The starting design is a 124-residue nanobody that sits on a largely helical surface of its target, an ImmA/IrrE family metallo-endopeptidase from Actinomycetes.

Target sequence: MAAKIVDGVIFICASLTQAARRSALGHELEHIDRGSEHDIPDSWFRRKEEQAVDIIAARKLIELDDLVEALTWTRGLPDRECAWELWTDVHTLTVRIAHLTPDERRYLSNELERRQL

Starting nanobody: QVQLQESGGGLVQPGGSLRLSCAASGFFVYARLVSWVRQAPGEGREWVSGIRPGDGGTDYADSVKGRFTIARDNVKNTLYLLMDSLKSDDTAVYYCAKGGLFTRTFSLDDLRSWGQGTQVTVSS

All structures and effects on binding here are computed, not measured. Numbering is sequential along each chain.

In the binder's CDR1, Phe28 and Tyr30 cover a mostly nonpolar patch around target Gly26 and Leu29, while Arg32 pairs with target Glu63 and Asp66. From CDR3, Lys98 also pairs with Glu63, and Leu101, Phe102 and Arg104 lie along target Glu85 through Trp87. Framework Val2 and Asn74 touch target Glu63 and Leu29, respectively. Each mutant is built on, and compared with, the best design so far, called the parent.

The first mutant combines Tyr30Ala and Leu101Phe. Tyr30 hydrogen-bonds to the target backbone at Arg22 and Gly26, and Leu101 rests on target Asp66 and Leu86. In predicted binding, the mutant falls far short of the parent. No reliable pose emerges. Losing the tyrosine's ring and hydroxyl is a plausible cause, though phenylalanine could also crowd its site.

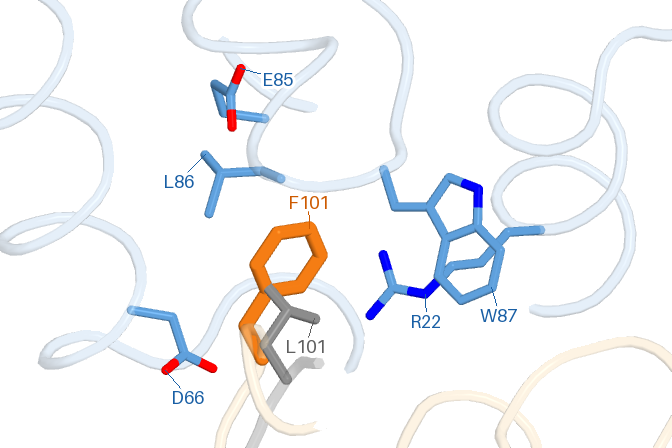
Leu101Phe near target Arg22, Asp66 and Leu86, with the old side chain gray, the new one orange and target residues blue. Throughout, dashed lines are the polar contacts of just the one model drawn; the text counts only contacts that most of the models share.

Ala31Tyr changes a residue whose backbone hydrogen-bonds to target Arg22. It seems from the prediction that this mutant binds far less strongly than the parent. Its placement is uncertain, but there may be no room for a ring where the binder's backbone comes so close to the helix.

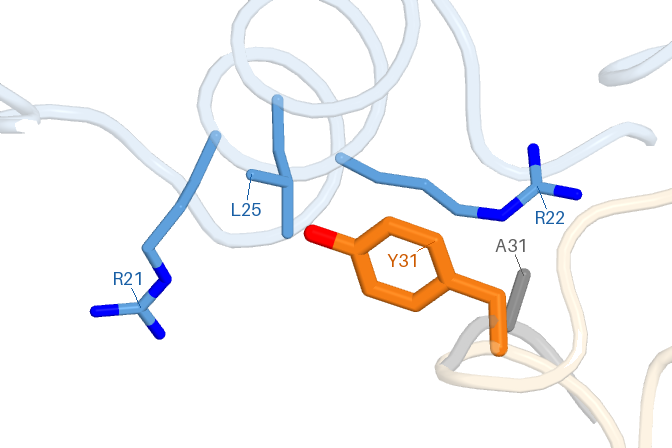
Ala31Tyr beside target Arg21, Arg22 and Leu25.

Phe28Gln now accompanies Ala31Tyr. Ala31 meets target Arg22, while Phe28 nestles among target Gly26, Leu29, Ala57, Lys60 and Leu61. For predicted binding, the pair is highly detrimental. No convincing complex forms. A polar amide should suit this patch poorly, but Ala31Tyr causes a large loss alone, so glutamine's share is unknown.

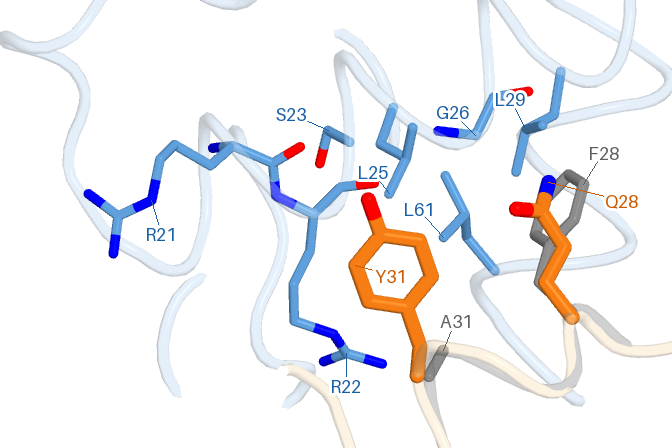
Phe28Gln and Ala31Tyr laid onto the parent's pose, near target Arg22, Gly26, Leu29 and Leu61.

Leu101Ile and Phe102Ile alter neighbors in CDR3, the first touching target Asp66 and Leu86, the second Glu85 and Trp87. Together, the swaps strengthen predicted binding, and this mutant becomes the parent. Ile101 keeps leucine's contacts, reaches Trp87 and makes a backbone hydrogen bond to Asp66. Ile102 finds no lasting partner, while binder Arg32 gains a hydrogen bond to the backbone of target Leu61. Branching close to the main chain may reseat the loop, though neither swap is tested alone here.

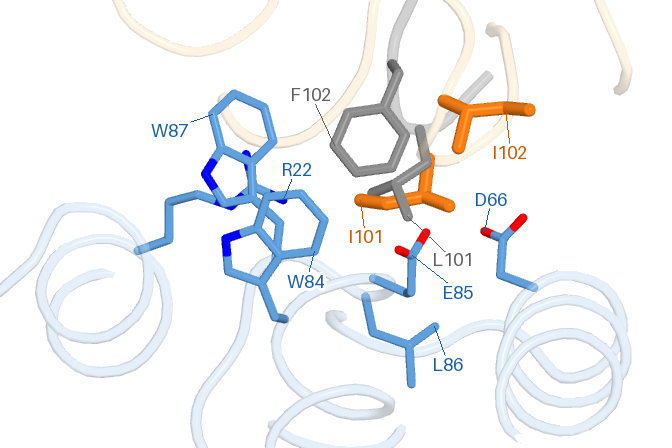
Leu101Ile and Phe102Ile with target Asp66, Glu85, Leu86 and Trp87.

The next swaps are Tyr30Arg and Arg112Lys. Besides its hydrogen bonds, Tyr30 lies against target Leu25, Gly26 and Leu29; Arg112 forms a salt bridge with target Asp66 in this parent. The sequence containing both is predicted to bind much more loosely. It has no dependable pose. Lysine preserves the charge at 112, so suspicion falls more on placing arginine among leucines and near target Arg22.

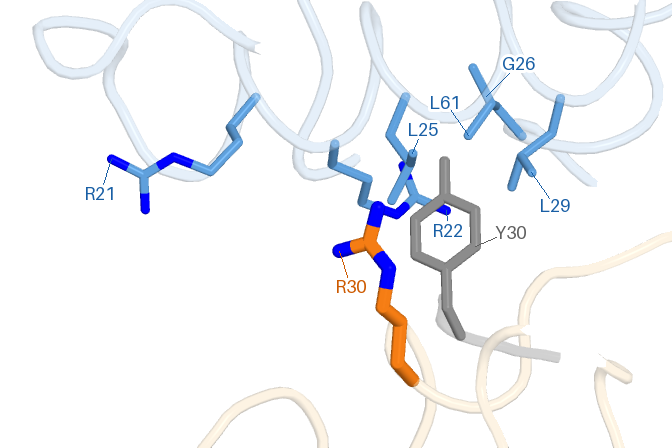
Tyr30Arg among target Arg22, Leu25, Gly26 and Leu29.

Arg32Gln and Lys98Pro replace residues that both pair with target Glu63, with Arg32 also reaching Asp66 and Leu61. This mutant's modelled binding greatly underperforms the parent's. Its contacts cannot be assigned. Removing positive charge opposite an acidic patch probably hurts, and proline may also distort the base of CDR3.

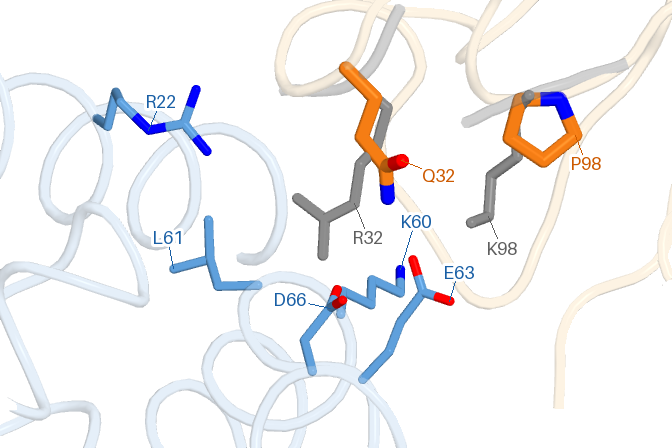
Arg32Gln and Lys98Pro superimposed on the parent's pose, with target Leu61, Glu63 and Asp66.

Pro53Trp changes a CDR2 residue that leans on target Trp87. The mutant appears, by computation, to bind far less strongly than the parent. It settles into no clear position. The compact proline may both shape the loop and fit a space too small for an indole.

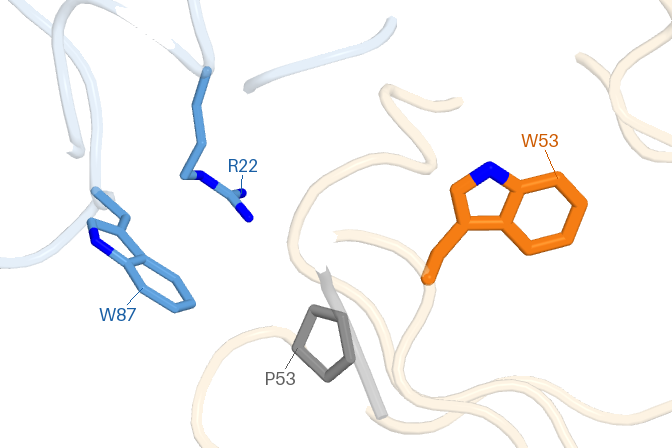
Pro53Trp laid onto the parent's pose beside target Arg22 and Trp87.

Phe28Val and Arg32Ser both fall in CDR1, where Phe28 fills the patch between target Leu29 and Leu61 and Arg32 bridges to Glu63 and Asp66. The combination is predicted to be severely detrimental to binding. No trustworthy pose results. Both replacements are probably too short to reach the old partners, but their costs cannot be separated.

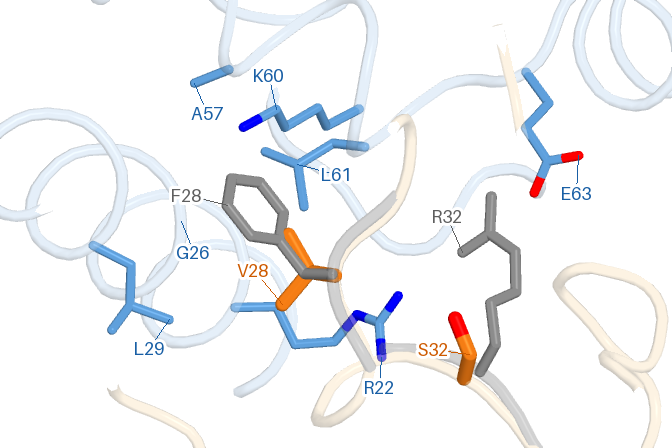
Phe28Val and Arg32Ser overlaid on the parent's pose, with target Leu29, Leu61 and Glu63.

Phe27Asn comes with Ile101Leu. Phe27 only grazes target Lys60 and Glu63, whereas Ile101 contacts Asp66, Leu86 and Trp87. These swaps sharply weaken predicted binding. The binder's placement is unresolved, and the old contacts do not readily explain so large a loss from a peripheral change and a conservative one.

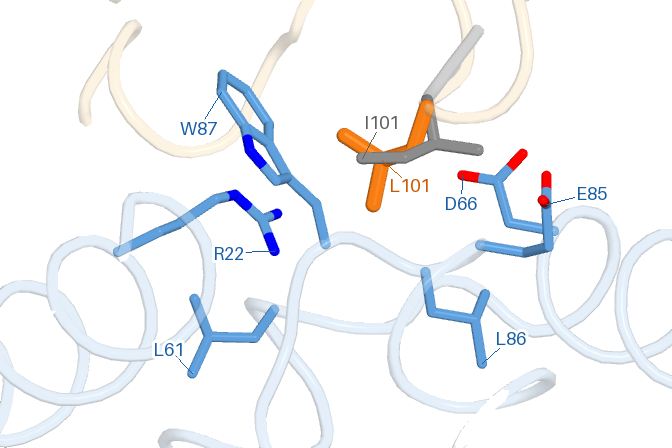
Ile101Leu, from the double mutant, near target Asp66, Leu86 and Trp87.

Ile101Leu is then made alone, at the same site against target Asp66, Leu86 and Trp87. This sequence is expected to bind about as tightly as the parent, which keeps its place. Leucine still touches Asp66 and Leu86 but gives up Trp87 and the backbone hydrogen bond, and binder Arg32 loses its bond to target Leu61. Those contacts apparently count for little here. The result points to Phe27Asn in the preceding loss, perhaps because Phe27 supports the shape of CDR1.

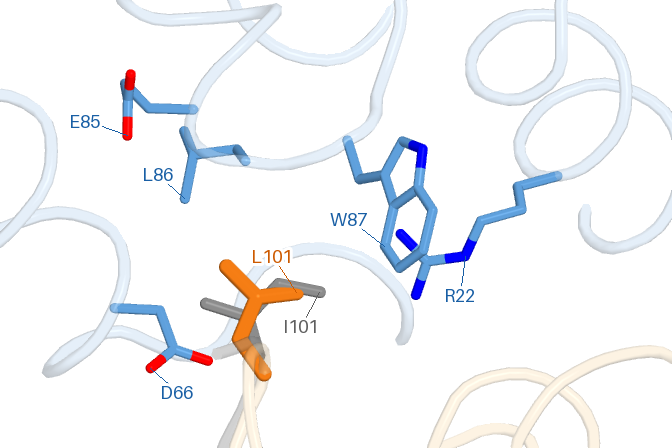
Ile101Leu with target Asp66, Glu85, Leu86 and Trp87.

Ile101His and Arg104Ser change two CDR3 residues that share target Trp87 as a partner. In computed binding, the mutant trails the parent by a wide margin. No credible pose is found. Histidine may be too polar beside target Leu86, and serine too short to cover the tryptophan.

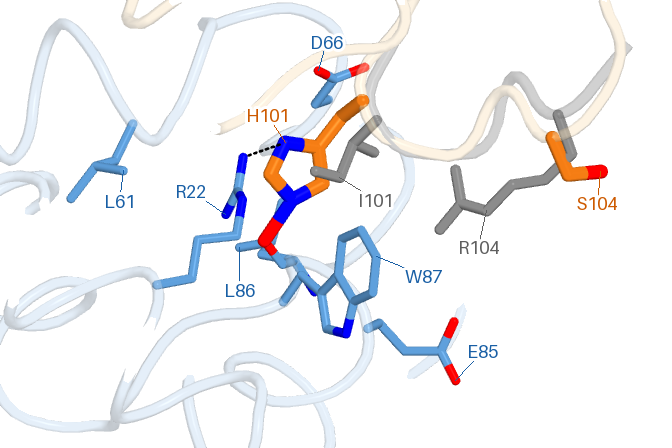
Ile101His and Arg104Ser near target Asp66, Leu86 and Trp87.

Ile102Phe and Asp110Tyr replace CDR3 residues with no persistent target contacts. The prediction suggests that this mutant binds more strongly than the parent, and both swaps carry forward. The restored Phe102 now lies against target Asp66, Glu69, Ala70 and Glu85, while Tyr110 has no regular partner. Binder Arg112 gains a salt bridge to target Glu63, and binder Arg104 leaves Trp87. The ring's broader packing is a likely contributor, but removing a negative charge at 110 could also help against this acidic surface.

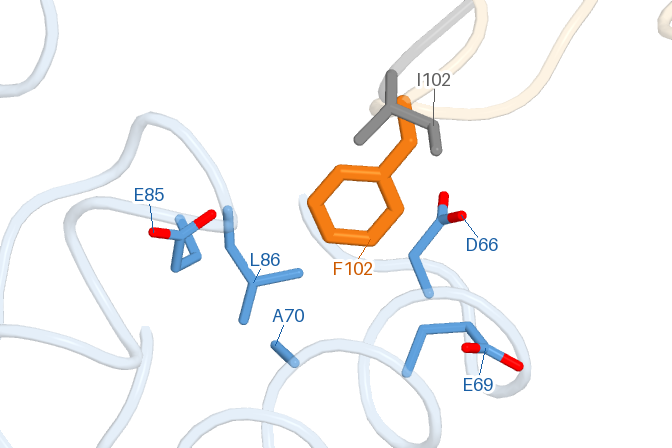
Ile102Phe with target Asp66, Glu69, Ala70 and Glu85.

Arg32Phe exchanges a residue that bonds to target Leu61, Glu63 and Asp66 but sits near the like-charged target Arg22. For predicted binding, the swap is detrimental. The ring merely brushes those residues and Lys60. Any relief from repulsion seems outweighed by the lost salt bridges and hydrogen bond.

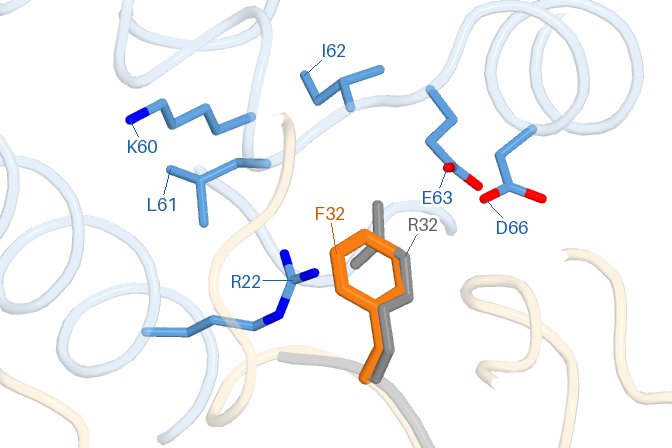
Arg32Phe among target Arg22, Leu61, Glu63 and Asp66.

Tyr30Glu is paired with Ile101Leu. Tyr30 lies along the target helix from Arg22 to Leu29, and Ile101 meets Asp66, Leu86 and Trp87. The swaps greatly weaken modelled binding, leaving no well-defined complex. Since leucine is tolerated in the previous parent, glutamate is the likelier cause, putting a charge where a ring covered nonpolar surface.

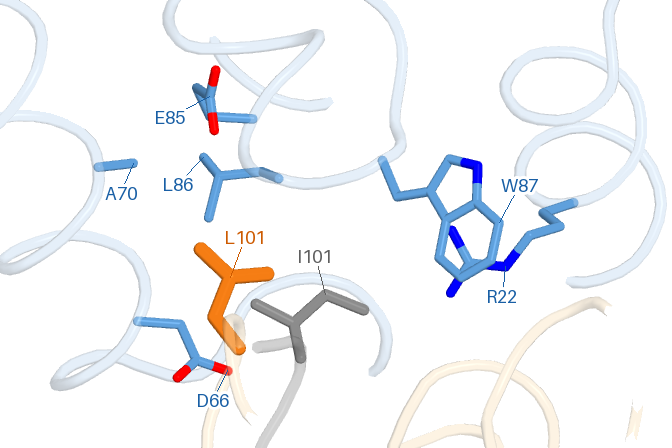
Ile101Leu beside target Asp66, Ala70, Leu86 and Trp87.

Ala31Glu and Phe102His involve separate loops: Ala31 bonds through its backbone to target Arg22, and Phe102 rests between target Ala70 and Glu85, also touching Asp66 and Glu69. This sequence is predicted to bind far more loosely than the parent. Its pose is indeterminate. Glutamate might attract Arg22 yet, like tyrosine, be too large for position 31; histidine may also pack less well than phenylalanine.

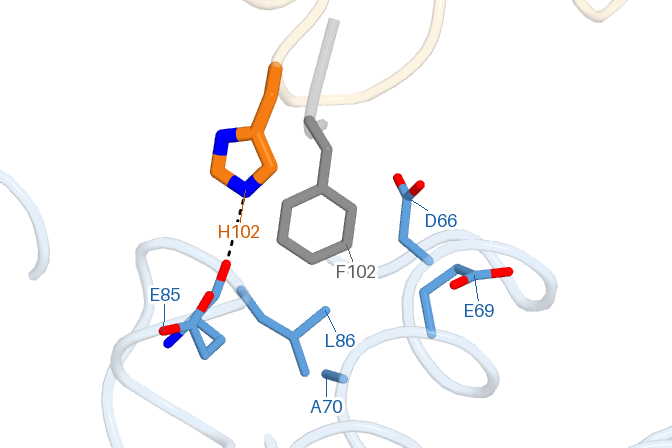
Phe102His with target Asp66, Glu69, Ala70 and Glu85.

Gly54Asn adds a side chain in CDR2, where glycine makes only glancing contact with target Arg22. The mutant's predicted binding outperforms the parent's, and the swap is kept. Asn54 hydrogen-bonds to Arg22 and sits against both it and target Trp87. A small neutral amide seems well suited to engaging the arginine without crowding it.

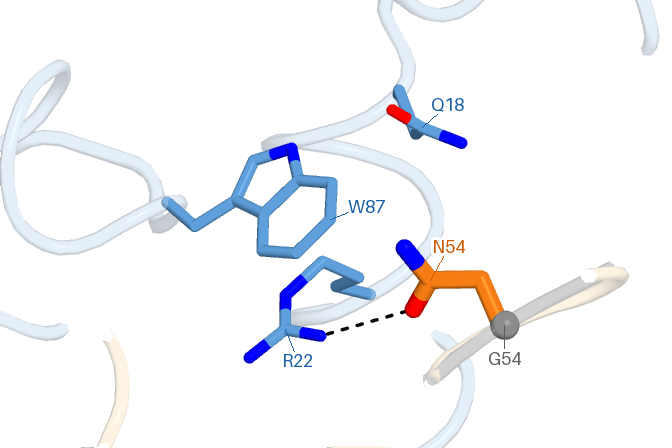
Gly54Asn near target Gln18, Arg22 and Trp87.

This mutant is the best design overall, with a confidently modelled interface and far better predicted binding than the start. It carries Gly54Asn, Leu101Ile and Asp110Tyr, with position 102 back to phenylalanine.

Final nanobody: QVQLQESGGGLVQPGGSLRLSCAASGFFVYARLVSWVRQAPGEGREWVSGIRPNDGGTDYADSVKGRFTIARDNVKNTLYLLMDSLKSDDTAVYYCAKGGIFTRTFSLDYLRSWGQGTQVTVSS

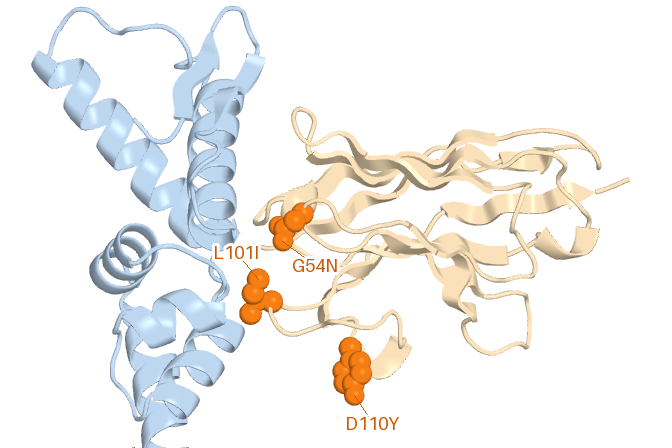
The final complex, with the target pale blue, the binder pale orange and side chains that differ from the start as orange spheres.

Against this target, the predictions favor aromatic residues at binder positions 28 and 30 over the patch around target Gly26 and Leu29, with tyrosine at 30 also bonding to the helix backbone. They favor positive charge facing target Glu63 and Asp66, supplied by Arg32, Lys98 and Arg112. Of these positions, only 32 is tested alone. In CDR3, isoleucine or leucine serves at 101, and Phe102 is favored together with Tyr110. Near target Arg22 and Trp87, the preference is for compact residues: alanine at 31, proline at 53 and a hydrogen-bonding asparagine at 54.

The predictions argue against bulky rings at 31 or 53 and against removing the charge at 32. Less directly, the double mutants disfavor small or charged replacements for Tyr30, and polar ones for Phe27, even though that residue hardly meets the target.